# An antibody Fv against an ArsR-type helix-turn-helix protein

The target is an HTH ArsR-type domain-containing protein from Paracoccaceae.

Target sequence: MKPSKTQERNAAFFNALSHRRRQMLCEILLKQGSNGLPYGALLYKSGLKTATLAHHLRFMDQGGILKRKQKGRETWISVDIAHLRNASIEFTQSVATV

Starting Fv: VH: EVQLVESGGGLVKPGGSLKLSCTASGFTISKYNMSWVRQTPEKRLEWVAFIEKDGDRTYYPDTVKGRFTISRDNAENTLYLQMSSLKSEDTAIYYCARNFFYIARYWGLGTTLTVSS VL: DIQMTQSPSSLSASLGGRVTITCKASQDVEIVLAWYQHKPGKGPRLLIHYGTLLGPGIPSRFSGSGSGRDYSFSISNLEPEDVATYYCLQWLPLPSFGAGTKLELK

The predicted pose of the binder on its target:
């Protein structure tokens, strides 16, 4: 039996938040609200090396919790708050039926 | 330690050409975006050239576009600014800088260009 | 191009005091803004970038604030070493500097 597409999306969502550095990045970005931060500002605030930040952002992208927007030469990173809320509620509702 | 040493400045007549050099030590220039910024006699700062670490894309303000060329020699750890069709308003102290992404973070001491008849 | 209007052009203040310098951009620069200190015979020194973030090794008596088009830079507890010219810089599309503010001590 193969996992459903929903199970695959849920696994990617939780994987996006399953590392302490991705929790830290999520918190930094949530404090910025809907605009997020320029990539360079996020890198500086995180204290991570460039490759390490890029690695963690890929996992967060795969979990669907980030938005990216180009403004000038900078890429702005923000949290997709709606998706974060919806995925969290869906899992909590499945637990509540027990 | 990060060091940037500019050289090649001097006196040039209008319409002339000059090539500035910036020798870097304490880091490898191919790993960083680099820029040239100048200070005019009026003490204004003006960005004049930028080169990306990846792919060596270059950018210029309209005031120097077509006349200035930024380049680098990674083997010599040296950044260049080739200037042509020089005008009196190009008279300035020229600084080499290592960027953090798109802004200059570490600067040299500068080299002076004077464009005068 | 984005024009930066920096005020004042010069100011004089007492040791231990506080000064504030402002920059107004001709368009929204969305915190893509830095502050530099420049002393004669030296290269500029990055103090603050992205509006509020202190550069490496920069003391916390330097601060930045603002959003949109309106940005402020402050120095508290002024020291003799703070005698310099200060510049704002935006780089939202392409870099442009303010005209500078010359700070002197009384």
């Amino acid at each position: 039996m193969k996992p459903s597409k929903t199970q695959e999306r849920n696994a990617a969502f939780f994987n996006a938040l399953s590392h302490r550095r991705r929790q830290m990045l999520c918190e930094i970005l949530l404090k910025q609200g809907s605009n997020g931060l320029p990539y360079g500002a996020l890198l500086y605030k995180s204290g991570l090396k460039t490759a390490t930040l890029a690695h963690h952002l890929r996992f967060m992208d795969q979990g669907g919790i980030l938005k990216r927007k180009q403004k000038g030469r900078e890429t702005w990173i923000s949290v997709d708050i709606a998706h974060l809320r919806n995925a969290s509620i869906e899992f909590t509702q499945s637990v509540a039926t027990v | 330690e990060v060091q940037l040493v500019e050289s090649g400045g001097g006196l040039v007549k209008p319409g002339g050409s000059l090539k500035l050099s910036c020798t870097a030590s304490g880091f490898t220039i191919s790993k960083y975006n680099m820029s040239w910024v100048r200070q005019t006699p009026e003490k204004r700062l003006e960005w004049v050239a930028f080169i990306e670490k990846d792919g060596d894309r270059t950018y210029y303000p309209d005031t120097v576009k077509g006349r200035f060329t930024i380049s680098r020699d990674n083997a010599e750890n040296t950044l260049y600014l080739q200037m042509s069709s020089l005008k009196s308003e190009d008279t300035a102290i020229y600084y080499c800088a290592r960027n953090f992404f798109y802004i200059a973070r570490y600067w040299g001491l500068g080299t002076t260009l004077t464009v005068s008849s | 191009d984005i024009q930066m209007t920096q005020s004042p052009s010069s100011l004089s203040a007492s040791l231990g005091g506080r000064v504030t310098i402002t920059c107004k951009a001709s368009q929204d620069v969305e915190i893509v803004l830095a502050w530099y200190q420049h002393k004669p015979g030296k290269g500029p020194r990055l103090l603050i970038h992205y509006g509020t973030l202190l550069g490496p090794g920069i003391p916390s008596r330097f601060s930045g604030s603002g959003s949109g088009r309106d940005y402020s830079f402050s120095i508290s507890n002024l020291e003799p070493e703070d005698v310099a010219t200060y510049y704002c810089l935006q780089w939202l599309p392409l870099p442009s500097f303010g005209a500078g503010t010359k700070l002197e001590l009384k």

Numbering runs sequentially along each chain. Every structure and outcome here is a computed prediction, with nothing measured at the bench.

The starting design spans two patches. On the helical patch, heavy-chain F100 and F101 together cover target Y39, G40, L43 and Y44, while light-chain H49, L53 and L54 gather around that same Y44. On the strands and their connecting loop, light-chain E30 pairs with target K71, and heavy-chain Y59 and Y102 lean on target R73. Light-chain Y50 touches both patches and, like light-chain W91, hydrogen-bonds to target E74.

## Step 1: Light-chain P56L and L94G

The light-chain P56L and L94G variant looks, in prediction, neither better nor worse than the starting design. Leucine rests against target Y44, which proline only grazed, and position 94 still just brushes target R73. The added packing brings no evident benefit, so the starting design remains the current lead.

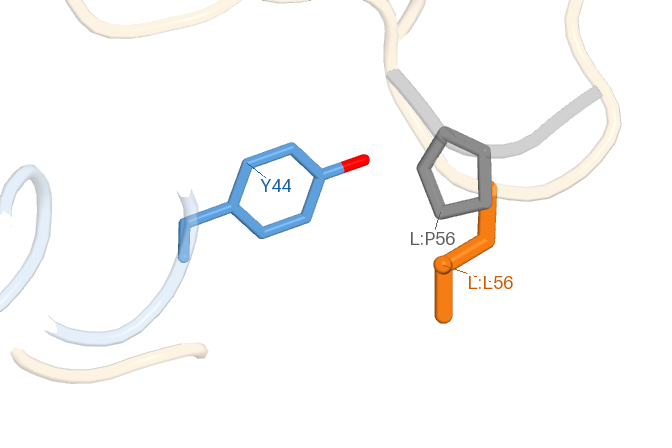
Light-chain P56L beside target Y44, with the old side chain gray, the new one orange and the target blue. In every panel, a dashed line is a polar contact in that particular model; some don't hold up in repeat predictions, and the text doesn't count them.

## Step 2: Heavy-chain Y59Q and light-chain G55Q

With heavy-chain Y59Q and light-chain G55Q included, the binder is expected to track the current lead closely. Position 59 trades packing against target R73 for a hydrogen bond, while position 55 stays peripheral. Light-chain P56 settles onto target Y44 as light-chain L92 leaves target K71, so gains and losses may cancel.

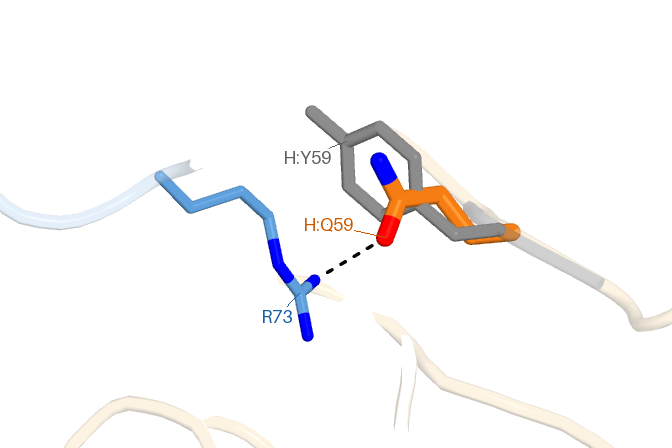
Heavy-chain Y59Q beside target R73.

## Step 3: Light-chain L54F

Light-chain L54F is a large predicted regression from the current lead. Leucine hydrogen-bonds to target Y44 through its backbone, which phenylalanine could also do in principle. The variant cannot be placed reliably on the target, however, so the cause remains unclear.

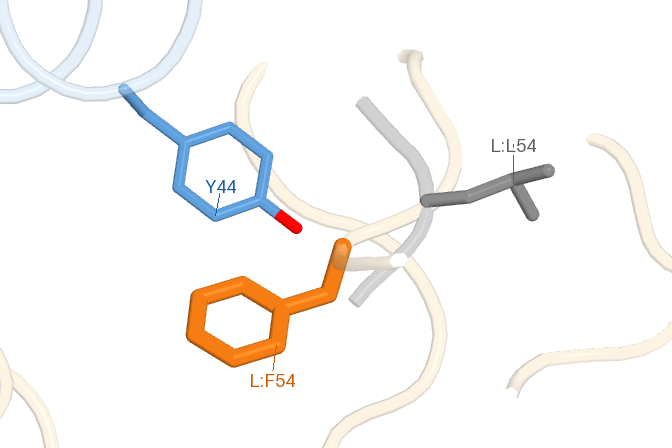
Light-chain L54F laid onto the earlier design's pose, with target Y44.

## Step 4: Heavy-chain F101H and light-chain L92F

Modelling places heavy-chain F101H with light-chain L92F above the current lead. Histidine stays against target Y39 and G40, gives up L43, and uses its polar ring to hydrogen-bond to target E74. The new phenylalanine covers target G72 as well as K71.

Light-chain I31 and P56 also pick up target P38 and Y44 respectively, while heavy-chain Y102 loses its bond to the target R73 backbone. Either substitution could be responsible for the gain, and both are carried forward.

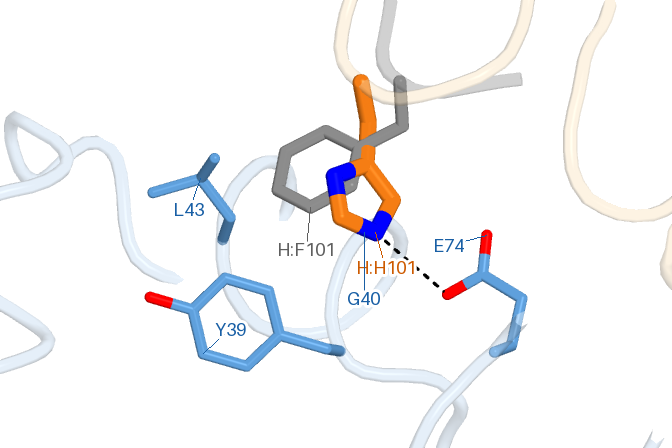
Heavy-chain F101H among target Y39, G40, L43 and E74.

## Step 5: Light-chain E30H and L94K

The light-chain E30H and L94K variant looks like a worse binder than the current lead in the model. Histidine keeps target W76 but loses both packing and the salt bridge with target K71. Position 94 makes no lasting contact either way, which casts suspicion on the lost charge pair.

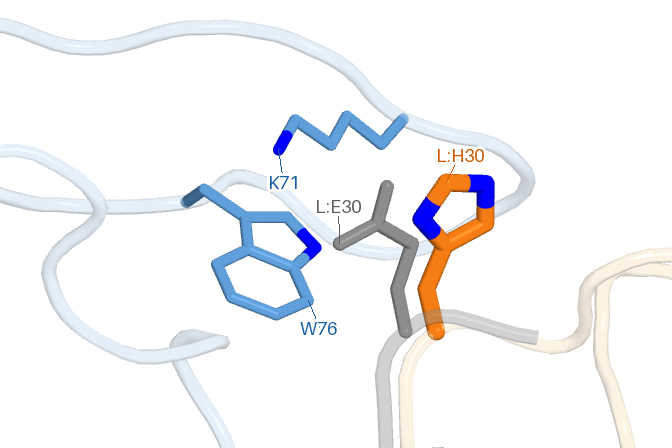
Light-chain E30H with target K71 and W76.

## Step 6: Heavy-chain E52V and light-chain I31V

With heavy-chain E52V and light-chain I31V, the binder is predicted to underperform the current lead badly. The shorter side chain at 31 retains target W76 but no longer reaches P38. Position 52 has no stable target contact before or after, so the contacts hardly explain so large a drop.

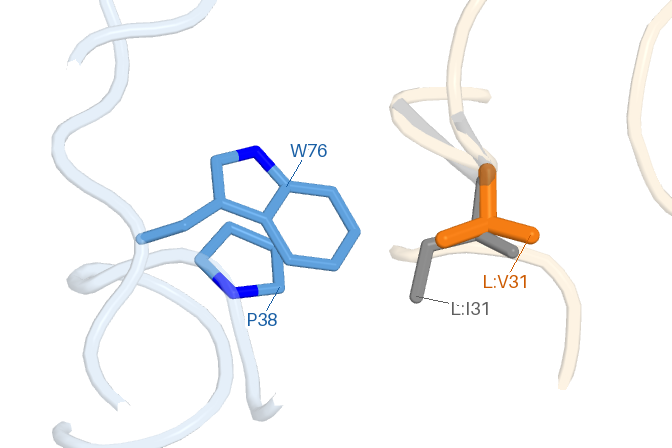
Light-chain I31V with target P38 and W76.

## Step 7: Heavy-chain I103T

Heavy-chain I103T comes out as a steep computed regression. Neither side chain holds the target, yet heavy-chain H101 and light-chain W91 both lose their hydrogen bonds to target E74. The isoleucine probably supports the loop geometry that aims those donors.

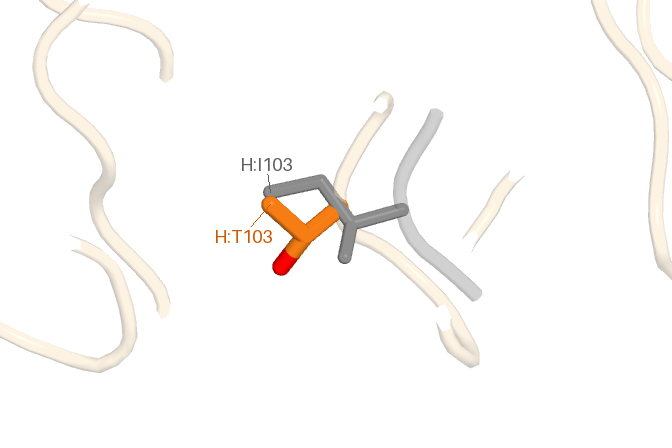
Heavy-chain I103T, with no target residue near enough to draw.

## Step 8: Light-chain L53F and W91F

The prediction puts light-chain L53F with W91F below the current lead. Position 53 keeps target A41 and Y44 but loses K45. Phenylalanine at 91 lacks the indole NH that bonded to target E74, and heavy-chain F100 slips off target G40. Either substitution could account for the decline.

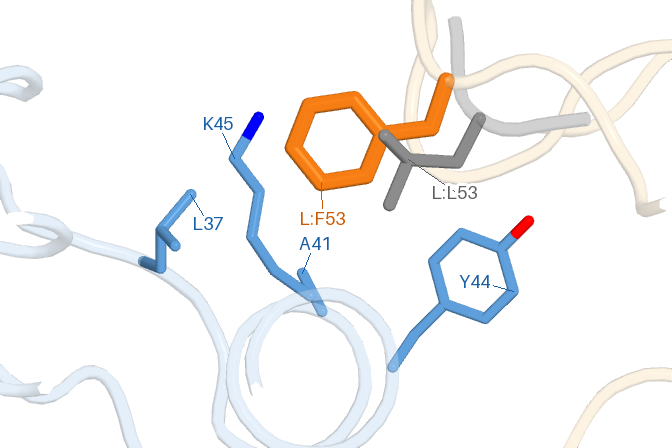
Light-chain L53F among target L37, A41, Y44 and K45.

## Step 9: Light-chain E30Y and W91Q

As modelled, the light-chain E30Y and W91Q variant looks far worse than the current lead. Tyrosine still lies against target K71 and W76 but cannot form the salt bridge. Glutamine drops the bond to target E74 and merely skims R73, and heavy-chain F100 again leaves target G40. Losing two polar anchors together may be the problem.

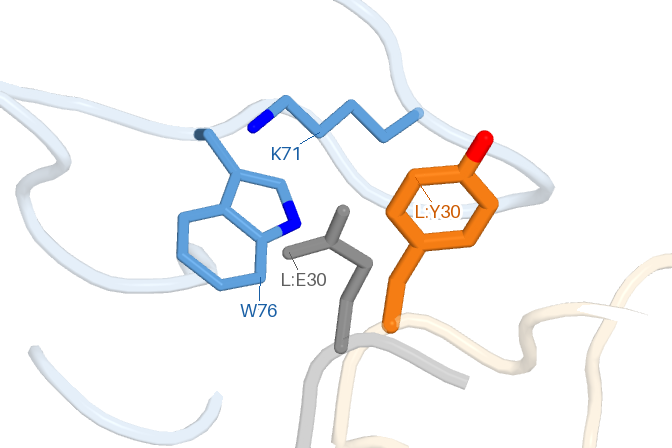
Light-chain E30Y with target K71 and W76.

## Step 10: Heavy-chain R105M

With heavy-chain R105M included, the design is predicted to outbind the current lead. Arginine had no persistent target contact, whereas methionine lies against target Y44, which light-chain P56 now releases. A flexible, uncharged side chain plausibly suits that aromatic ring. This lone substitution earns the credit and is carried forward.

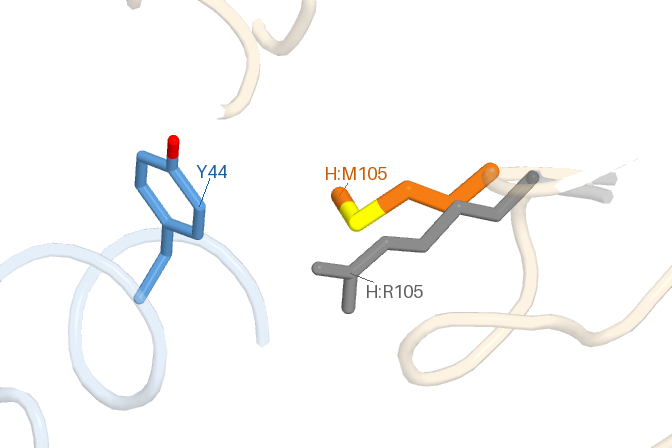
Heavy-chain R105M beside target Y44.

## Step 11: Light-chain P93S and L94K

Light-chain P93S with L94K is a predicted improvement on the current lead. Both positions actually lose contact: proline lay against target G72 and R73, serine only grazes R73, and lysine gives up leucine's faint touch there.

The gains are nearby, where light-chain F92 forms a backbone-to-backbone hydrogen bond with target R73 and light-chain V32 meets target E74. Removing proline may let the loop settle differently, although the pairing leaves that unproven. Both substitutions are kept.

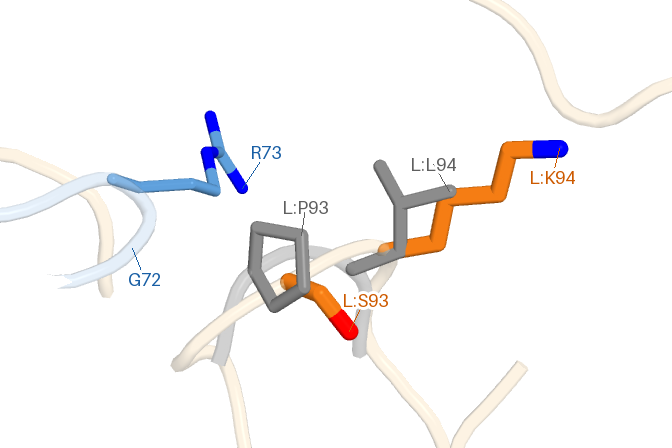
Light-chain P93S and L94K with target G72 and R73.

## Step 12: Light-chain E30H and W91Y

Modelling places light-chain E30H with W91Y level with the current lead. The salt bridge to target K71 and position 91's bond to target E74 both disappear, as does the packing of light-chain I31 and V32 on target P38 and E74. The contacts do not explain this tolerance, and the pair is not adopted.

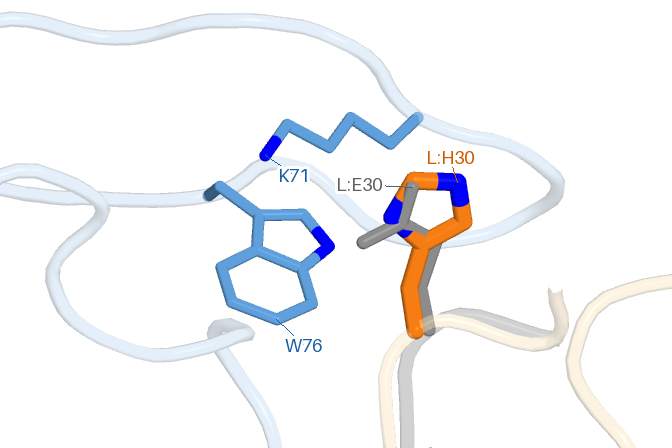
Light-chain E30H beside target K71 and W76.

## Step 13: Heavy-chain F50H and Y102F

The heavy-chain F50H and Y102F variant looks like a much worse binder in prediction. Position 50 loses a glancing contact with target R73, while the ring at 102 stays against it. Light-chain S93 gains a backbone bond to that arginine, and light-chain V32 leaves target E74. These small shifts leave the large drop unexplained.

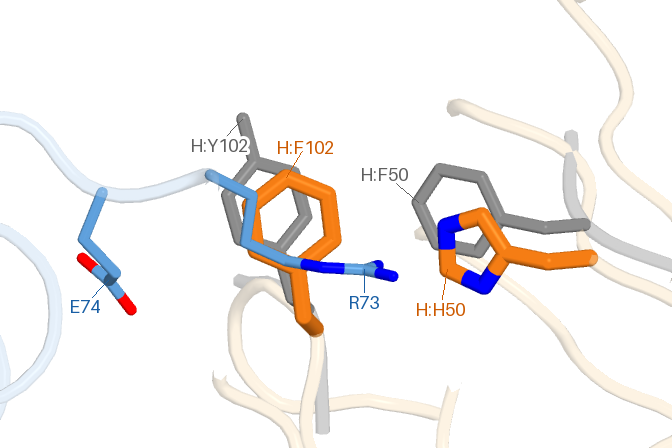
Heavy-chain Y102F and F50H with target R73 and E74.

## Step 14: Light-chain Y50I

As long as it carries light-chain Y50I, the binder is expected to fall far short of the current lead. Tyrosine lies across target P38, G40 and A41 and hydrogen-bonds to target E74. Isoleucine offers neither a flat ring nor a hydroxyl, which may be why no dependable binding arrangement emerges.

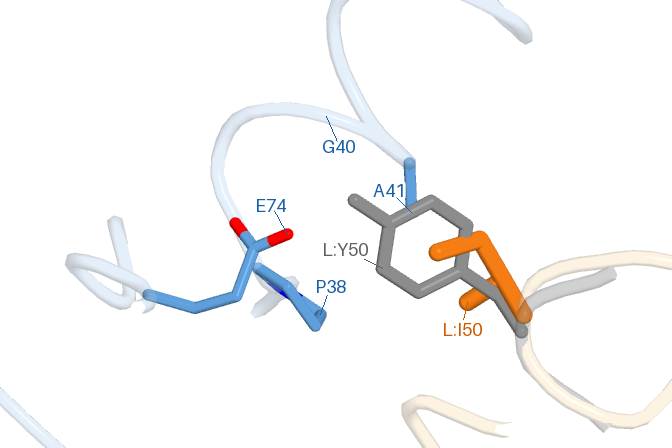
Light-chain Y50I laid onto the earlier design's pose, with target P38, G40, A41 and E74.

## Step 15: Heavy-chain Y102N and light-chain L53A

Heavy-chain Y102N with light-chain L53A is a large predicted setback. Asparagine only brushes target R73 and E74, where tyrosine rested on the arginine. Alanine keeps target Y44 but cannot reach A41 or K45. Both smaller side chains shed packing, and either could matter.

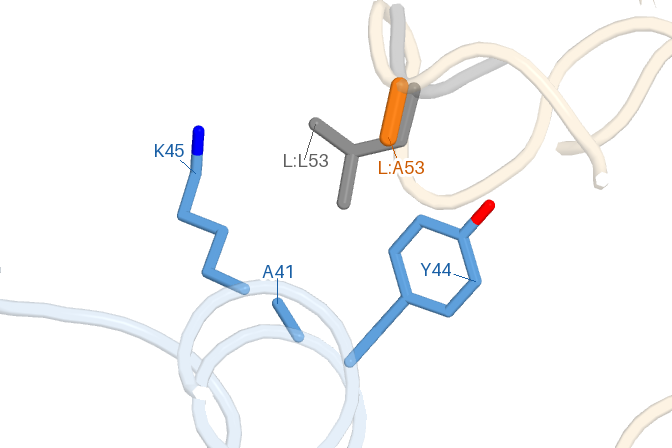
Light-chain L53A with target A41, Y44 and K45.

## Step 16: Light-chain Y50E

The prediction puts light-chain Y50E far below the current lead, again without a trustworthy placement. Glutamate removes the ring and would bring a negative charge near target E74. Since uncharged isoleucine also fares badly, losing tyrosine's interactions is the likelier common cause.

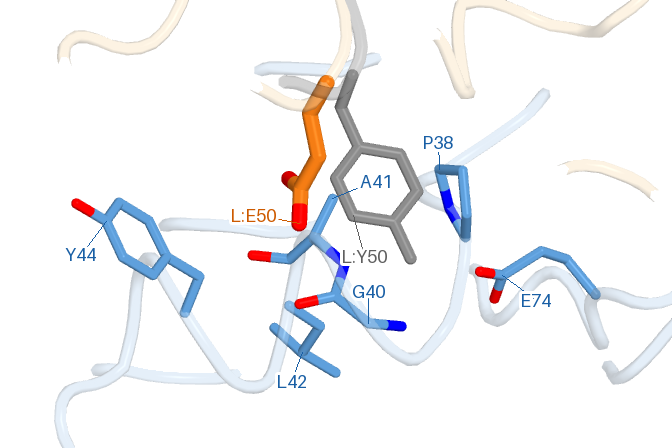
Light-chain Y50E laid onto the earlier design's pose, with target P38, G40, A41, L42, Y44 and E74.

## Step 17: Light-chain E30R and L54Y

The light-chain E30R and L54Y variant looks weaker than the current lead in the model. Arginine keeps the packing on target K71 and W76 but replaces the salt bridge with neighbouring positive charges, a plausible penalty. Tyrosine preserves the backbone bond to target Y44, so an aromatic residue at 54 need not upset the pose.

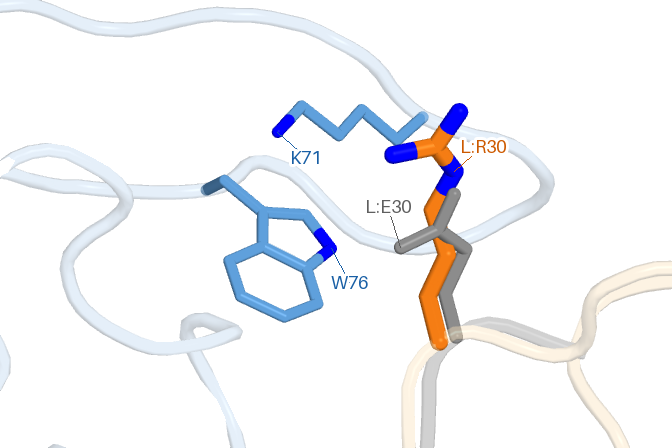
Light-chain E30R with target K71 and W76.

## Step 18: Heavy-chain Y102R and light-chain E30L

With heavy-chain Y102R and light-chain E30L, the binder is predicted to underperform the current lead. The new arginine scarcely reaches target R73, where tyrosine sat. Leucine covers target K71 and W76 without the salt bridge, and light-chain V32 loses target E74. Any of these losses could contribute.

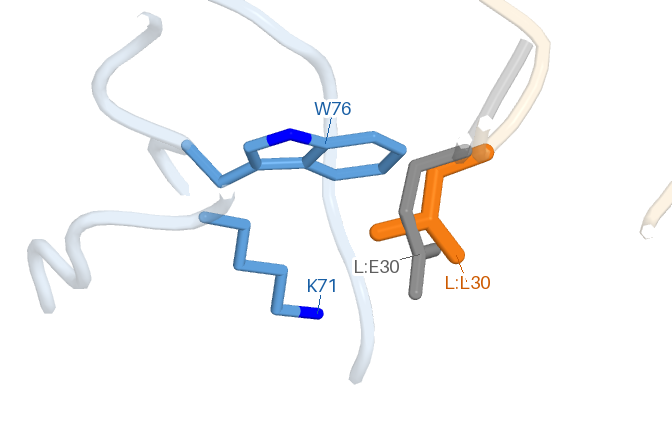
Light-chain E30L with target K71 and W76.

## The final design and what the target wants

The best design comes from step 11 and is predicted to bind far better than the start. It carries heavy-chain F101H and R105M with light-chain L92F, P93S and L94K.

Final Fv: VH: EVQLVESGGGLVKPGGSLKLSCTASGFTISKYNMSWVRQTPEKRLEWVAFIEKDGDRTYYPDTVKGRFTISRDNAENTLYLQMSSLKSEDTAIYYCARNFHYIAMYWGLGTTLTVSS VL: DIQMTQSPSSLSASLGGRVTITCKASQDVEIVLAWYQHKPGKGPRLLIHYGTLLGPGIPSRFSGSGSGRDYSFSISNLEPEDVATYYCLQWFSKPSFGAGTKLELK

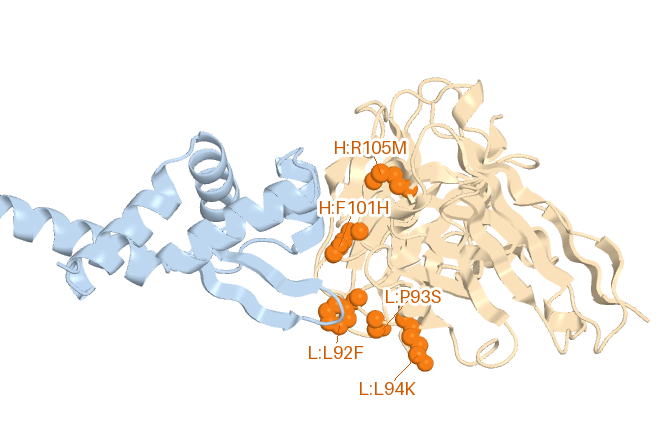
The final complex, with the target pale blue, the binder pale orange and side chains that differ from the start as orange spheres.

At the centre, the predictions favor tyrosine at light-chain 50, lying on the helix and sharing target E74 with the donors heavy-chain H101 and light-chain W91, apparently supported by heavy-chain I103. Around target Y44 they favor nonpolar packing from heavy-chain F100 and light-chain L53, with leucine kept at light-chain 54. Methionine at heavy-chain 105 helps, although its contact with target Y44 is not a firm feature of the final model.

Along the strands and loop, they favor designs with aromatic rings at heavy-chain 102 and light-chain 92, and glutamate at light-chain 30 opposite target K71. Light-chain E30 and W91 are not indispensable, since histidine and tyrosine together hold level. The clearest things to avoid are light-chain Y50I, Y50E and L54F and heavy-chain I103T. Paired substitutions also argue, less firmly, against a positive charge facing target K71 and against trimming light-chain I31, light-chain L53 or heavy-chain Y102.